# A nanobody against a tail assembly chaperone

The starting design is a nanobody that lies across a helical surface of its target, a tail assembly chaperone. All structures and binding changes described here are computational predictions, not observations.

Target sequence: MTARAHNPRPGVVLEIIRERETQHAVWGEQNHPAGTGPDVMLLGTLSRFSNLRDVAKVHTDIKAHAGKVTFADILVEEVFEALAEEDPAKLRAELIQVAAVAAQWAEAIDRAEAAR

Starting design: EVQLVESGGRLVRTGGSLRLSCAASGYTFSEFTMGWFRQAPGKEREVVAAISKTGGYGWYADSVKGRFTISRDNAKNTVYLQMNSLKPEDTAVYYCARLRSVSSSSDPDAGKVYWGQGTQVTVSS

This is the structural model for those sequences.
């Protein structure tokens, strides 16, 4: 039986675990301040994270209603939900949602590639 | 349990002004994006305007930009639509709505849109 070129997908979640292992091997345990909160300014001057969250949500919700929402829209909204959050427990939950959207998008790319 | 009650729709002349109100109950009003939609006879319901939960950002369809203003008063659980320079093509039933979220969320209501019963606006020539 000839070996076939294939790109098996062990699951996007397993790939994320492997990436975390690689990061730890390079950098070790890292501890940084969160840098999040409703009043934190993007790039110091552009807009508050709370405003960017609110704008992103309105646009995403409208595009979803029109059947035109994209993964980019959803990811941007989830990122600003996290960046605007100052409570550590709520921030943690928002970061899990950010990771879930990224994983969902990667899975969609895999399905599209498999269908070629 | 979520209730949205529109009021203020009536007959007005072309060029006139009208203010719609939407009283909301049954949820934490200040946590949700709100919108105004309209449906003309024989047409699909379309979004007219939306407002962020803080009231700091309003979005408008191109057909109403510069003429309509959406606002909210979170202390009164009320959304408003100020309509100026009205045209016959603005004739429709206007609906207040609580918009759905499309993000992956633990909120069990995230995928639902809630509608009011509507208020008729008629613009005569």

Residues are numbered sequentially along each chain, not by an antibody scheme. The binder's CDR2 loop follows the target from D54 to I62, CDR1 meets target V58, and CDR3 reaches target K57, D61 and E78. Framework residues F37 and W115 rest against target H65. Every mutation is made in the binder, on the best design so far, and each mutant is compared with that design.

## CDR2 and its neighbouring loops

The first mutation, S52->T, replaces a serine lying against target D54. This mutant is predicted to bind less avidly than the starting design. It cannot be placed reliably on the target, so crowding by the added methyl group is only a guess.

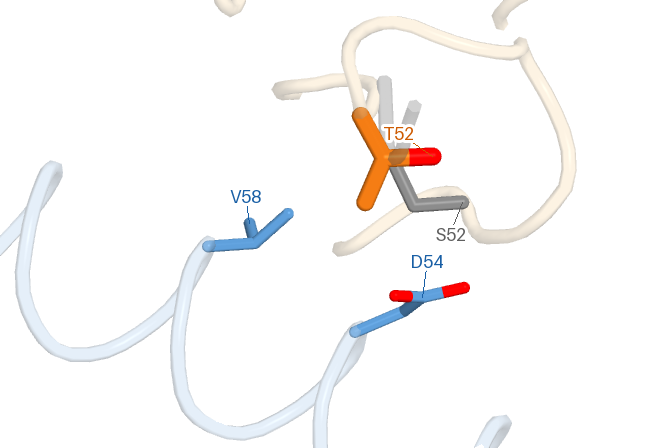
S52->T near target D54 and V58, with the old side chain gray, the new one orange and target residues blue. In every panel, a dashed line is a polar contact in that particular model; the text follows the consensus of the predictions, so the two can differ.

The next mutant combines G58->A, V102->I and V113->P. V102 grazes target T60, D61, A64 and I74; the others make no lasting contact. The modelled interface becomes neither stronger nor weaker. I102 settles against target A64, without evident net benefit.

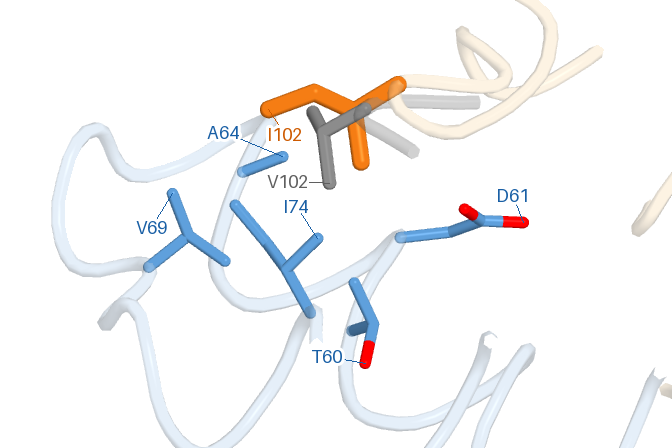
V102->I beside target T60, D61, A64, V69 and I74.

V102->F alters the same valine, alongside S103->R and S104->D, whose serines respectively lean on target E78 and skim target Q97. Predicted affinity is roughly preserved. F102 covers target T60, A64, V69 and I74, while R103 forms salt bridges with target E81 and E94. The cost of desolvating and ordering larger side chains may offset these contacts.

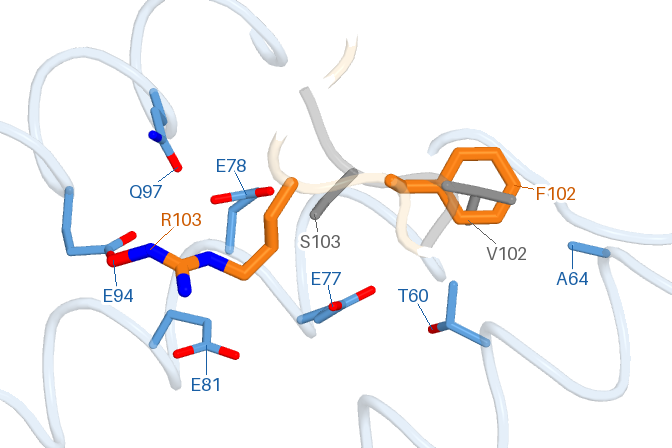
V102->F and S103->R with target T60, A64, E78, E81 and E94.

T33->N, S52->G and S103->T change residues resting on target V58, D54 and E78, respectively. The mutant is expected to bind far less avidly. No dependable binding geometry emerges, and the three effects cannot be separated.

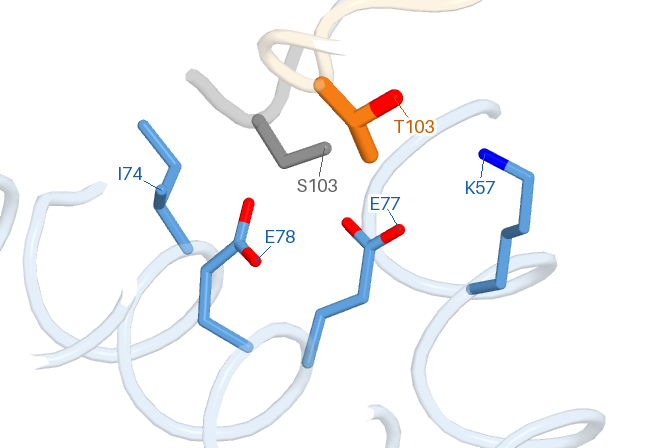
S103->T with target K57, I74, E77 and E78.

T33->Y, K53->W and L99->R replace the threonine on target V58, a lysine near target R53 and a leucine on target D61. The computed interface weakens. Y33 still meets target V58, but W53 and R99 hardly reach the target, and binder S101 loses its hydrogen bond to target K57. The bulkier residues may unseat CDR3.

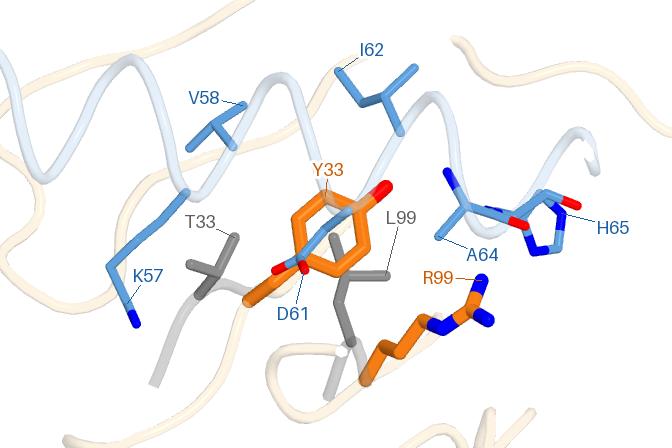
T33->Y and L99->R with target K57, V58, D61 and H65.

S52->R puts a long, positive side chain in place of the serine against target D54. Predicted affinity drops sharply, and no reliable placement is found. An opposite charge nearby is apparently not enough: as with threonine, the site may lack room.

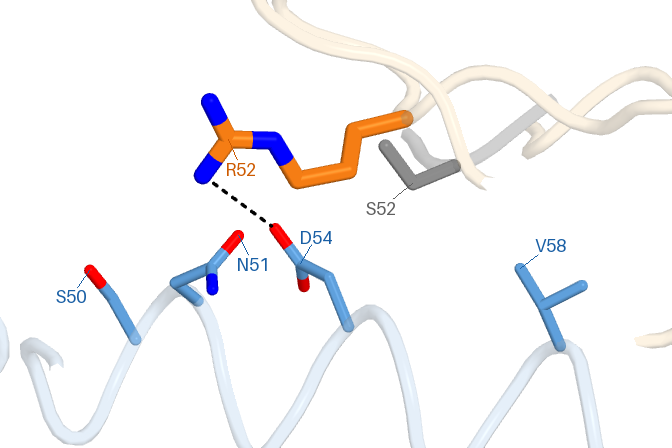
S52->R with target S50, N51, D54 and V58.

S105->T changes a CDR3 serine that just brushes target Q97. The mutant is expected to bind about as avidly as the starting design, still the best design so far. T105 makes no persistent contact, which probably leaves its methyl group little to do.

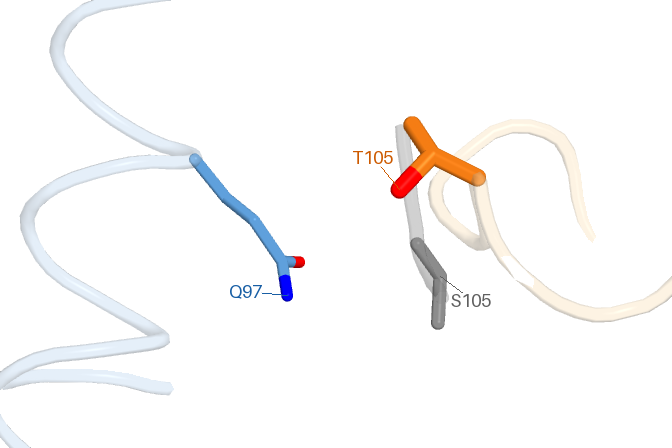
S105->T near target Q97.

## Along the target helix from R53 to H59

K53->D reverses the charge of the lysine beside target R53. The predicted interface becomes stronger, and the mutation is carried forward. Binder D53 forms a salt bridge with target R53 and lies against target K57, while binder Y57 gains contact with target D54. Exchanging repulsion for attraction seems to outweigh bringing the new carboxylate near the negative target D54.

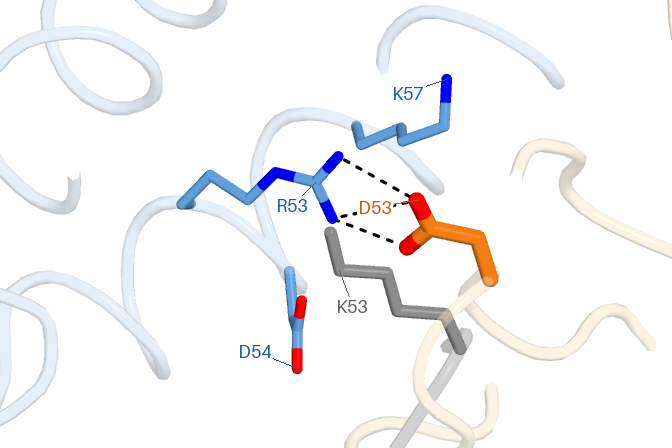
K53->D with target R53, D54 and K57.

S52->T, G56->A and V113->T come next. S52 sits against target D54, G56 grazes that same residue, and V113 now brushes target H65. Computed affinity falls steeply. The replacements keep similar contacts and binder W59 gains target V58, but binder T54 and Y57 lose their packing against target D54 and H59, respectively. S52->T, unfavourable alone, plausibly shifts CDR2, although its companions may contribute.

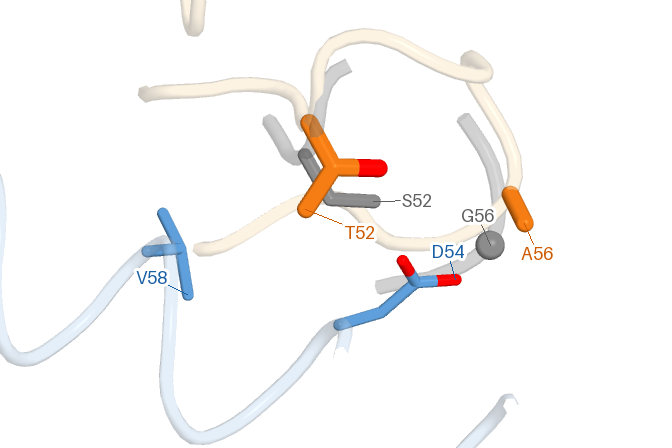
S52->T and G56->A with target D54 and V58.

Y57->K removes a tyrosine that spans target D54, V55, V58 and H59 and hydrogen-bonds to that histidine. The mutant is predicted to bind less avidly. The lysine reaches only target D54 and V55, and binder T54 no longer presses on target D54. A narrow, flexible chain probably cannot replace the broad ring and its hydroxyl.

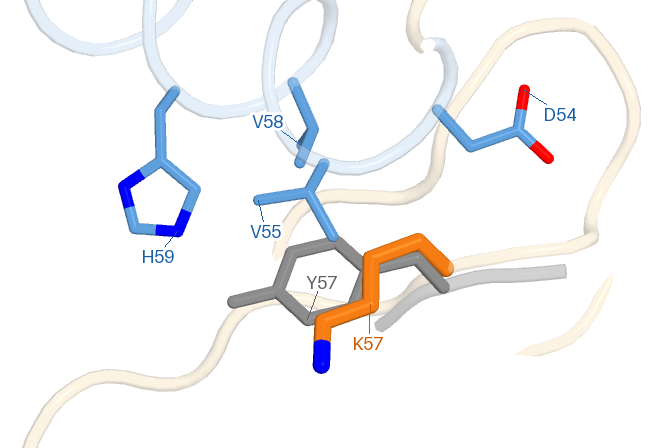
Y57->K with target D54, V55, V58 and H59.

## CDR3 from base to tip

G56->N, R100->P and V113->T alter three residues with only glancing contacts: the glycine with target D54, the arginine with target D61 and A64, and the valine with target H65. The modelled interface becomes much stronger, and all three mutations join K53->D in the best design so far.

N56 remains peripheral, but P100 rests on target A64 and H65, and T113 both packs against and hydrogen-bonds to that histidine. Binder L99 also gains contact with target I62 and H65. Proline restricts the backbone and may hold CDR3 in a shape that fits the helix. No mutation can take sole credit, although T113 lacks this hydrogen bond in the earlier mutant, suggesting that it depends on its surroundings.

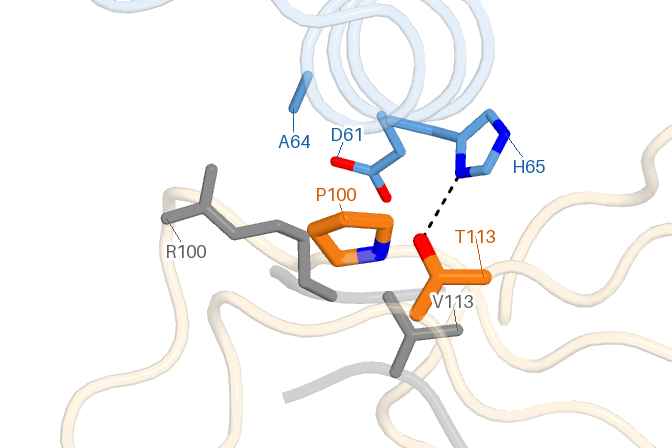
R100->P and V113->T with target D61, A64 and H65.

S103->T changes a serine now hydrogen-bonded to target E77 and E81. Predicted affinity holds about level. T103 keeps only the bond to target E77 and leans on target E77 and E78, while binder V102 loses its packing on target T60. Gains and losses appear to cancel.

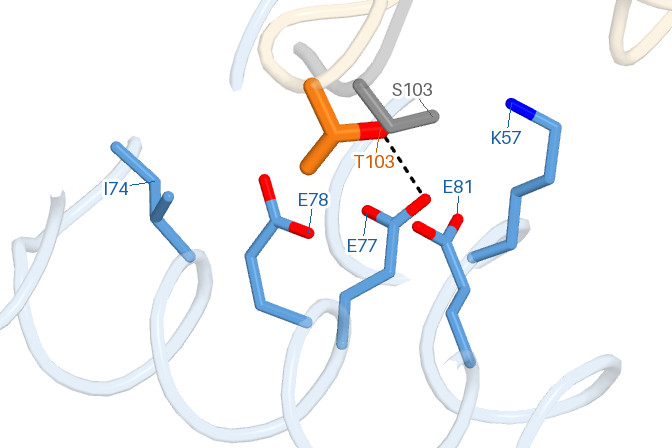
S103->T with target K57, I74, E77, E78 and E81.

S106->K adds charge at a position with no lasting target contact. The mutant is expected to bind about as avidly as the best design so far. The lysine also finds no partner. Binder S103 loses its hydrogen bond to target E81, suggesting that this bond matters little.

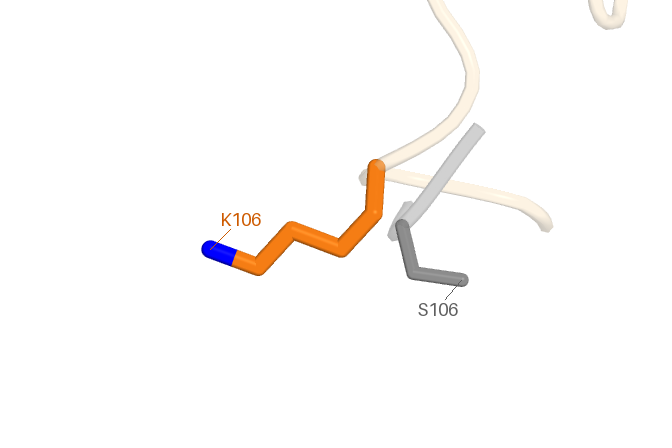
S106->K, with no target residue close enough to draw.

## Contacts around target D54 and H65

T54->N, S101->T and T113->I replace residues hydrogen-bonded to target D54, K57 and H65, respectively; both threonines also pack against their partners. The computed interface becomes weaker. N54 and T101 retain the hydrogen bonds, but N54 loses the packing. I113 rests on target H65 without bonding to it, and binder L99 loses its packing there. Threonine's pairing of hydroxyl and methyl groups may matter at 54, 113 or both.

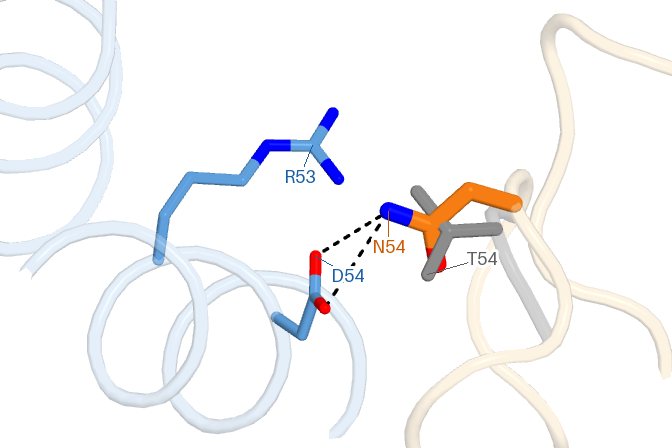
T54->N with target R53 and D54.

T54->S and T113->P change the same threonines, together with V102->I at a valine now against target T60 and I74. Predicted affinity slips. I102 adds target A64, but S54 keeps only its hydrogen bond, P113 scarcely meets target H65, and binder P100 loses its packing on target A64. The earlier mutant with P113 has no steady contact there to lose, which may explain its different outcome.

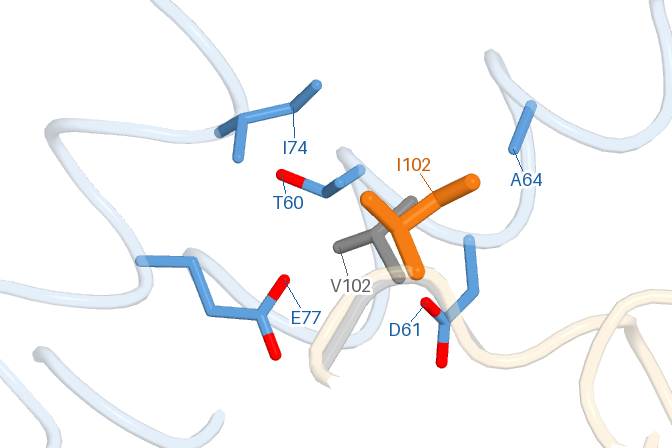
V102->I with target T60, D61, A64, I74 and E77.

S103->T, S105->T and S106->K replace the serine bonded to target E77 and E81 and two serines without regular partners. Binding is predicted to remain about as avid. T103 again meets target E77 and E78, the other two stay free, and binder V102 trades target T60 for V69. This stretch seems tolerant even of combined mutations.

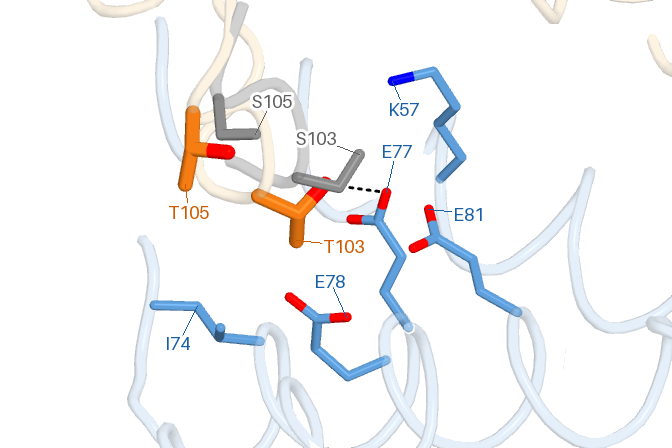
S103->T and S105->T with target K57, I74, E77, E78 and E81.

P100->Y replaces the proline lying on target A64 and H65. The modelled interface weakens. Y100 contacts target A64 and hydrogen-bonds to its backbone, but gives up the packing on target H65, while binder V102 loses that on target T60. Proline's compact, rigid ring appears more valuable than the added bond.

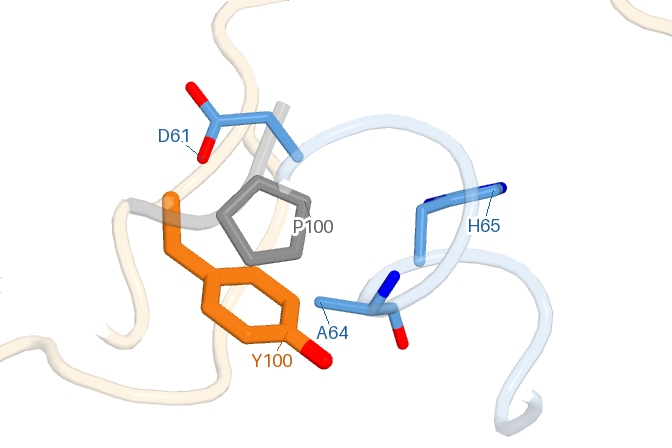
P100->Y with target D61, A64 and H65.

F32->Y, D53->R and N56->S change a phenylalanine with no stable target contact, the aspartate paired with target R53, and the asparagine skimming target D54. Computed affinity declines. Y32 stays clear, S56 hydrogen-bonds to target D54, and the new arginine bridges to target E81 but faces the positive target R53. Binder T54 and Y57 lose packing on target D54, and binder S103 loses its bond to target E81. Renewed repulsion and a looser CDR2 probably contribute.

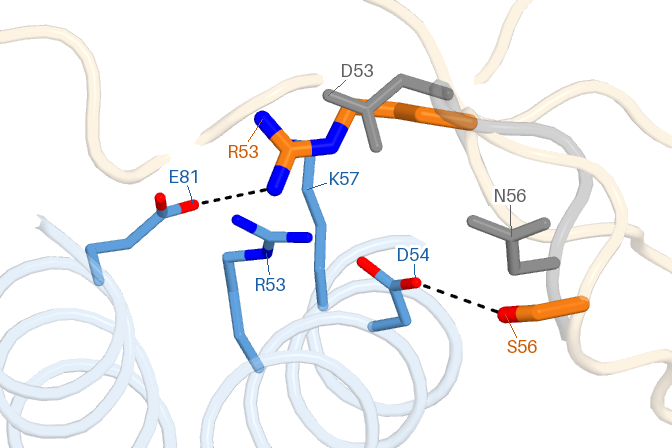
D53->R and N56->S with target R53, D54, K57 and E81.

## The whole interface

The best design overall carries K53->D, G56->N, R100->P and V113->T, and is predicted to bind far more strongly than the starting design.

Final design: EVQLVESGGRLVRTGGSLRLSCAASGYTFSEFTMGWFRQAPGKEREVVAAISDTGNYGWYADSVKGRFTISRDNAKNTVYLQMNSLKPEDTAVYYCARLPSVSSSSDPDAGKTYWGQGTQVTVSS

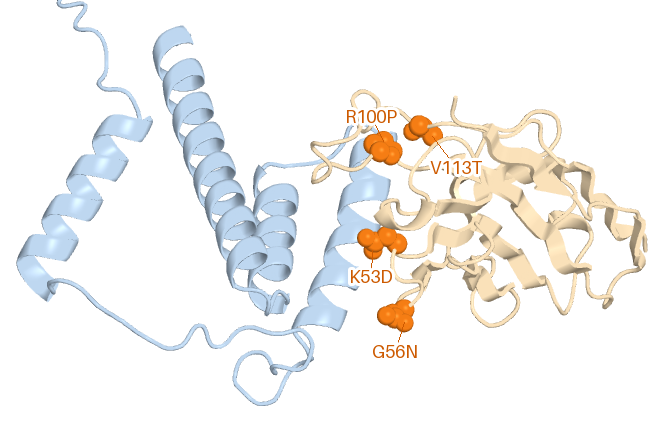
The final complex, with the target pale blue, the binder pale orange and side chains that differ from the start as orange spheres.

The predictions favour a binder that holds two patches of this target. Around target R53 to H59, they favour a small serine at binder position 52, an acidic residue at 53, a threonine that both bonds and packs at 54, and a tyrosine at 57. Around target A64 and H65, they favour proline at binder position 100 and probably threonine at 113, with binder L99, F37 and W115 also gathered around the histidine. Binder T33, A50 and W59 contact the helix between the patches, and S101 bonds to target K57, though their individual contributions are untested, as is that of N56.

The predictions disfavour enlarging binder S52, placing positive charge opposite target R53, and sacrificing the contacts of binder Y57 or those around target H65. The mutations tried at binder positions 102 to 106 bring no computed gain, even when they add contacts. Matching charge and close fit along the helix appear to count for more than larger side chains at the loop tip.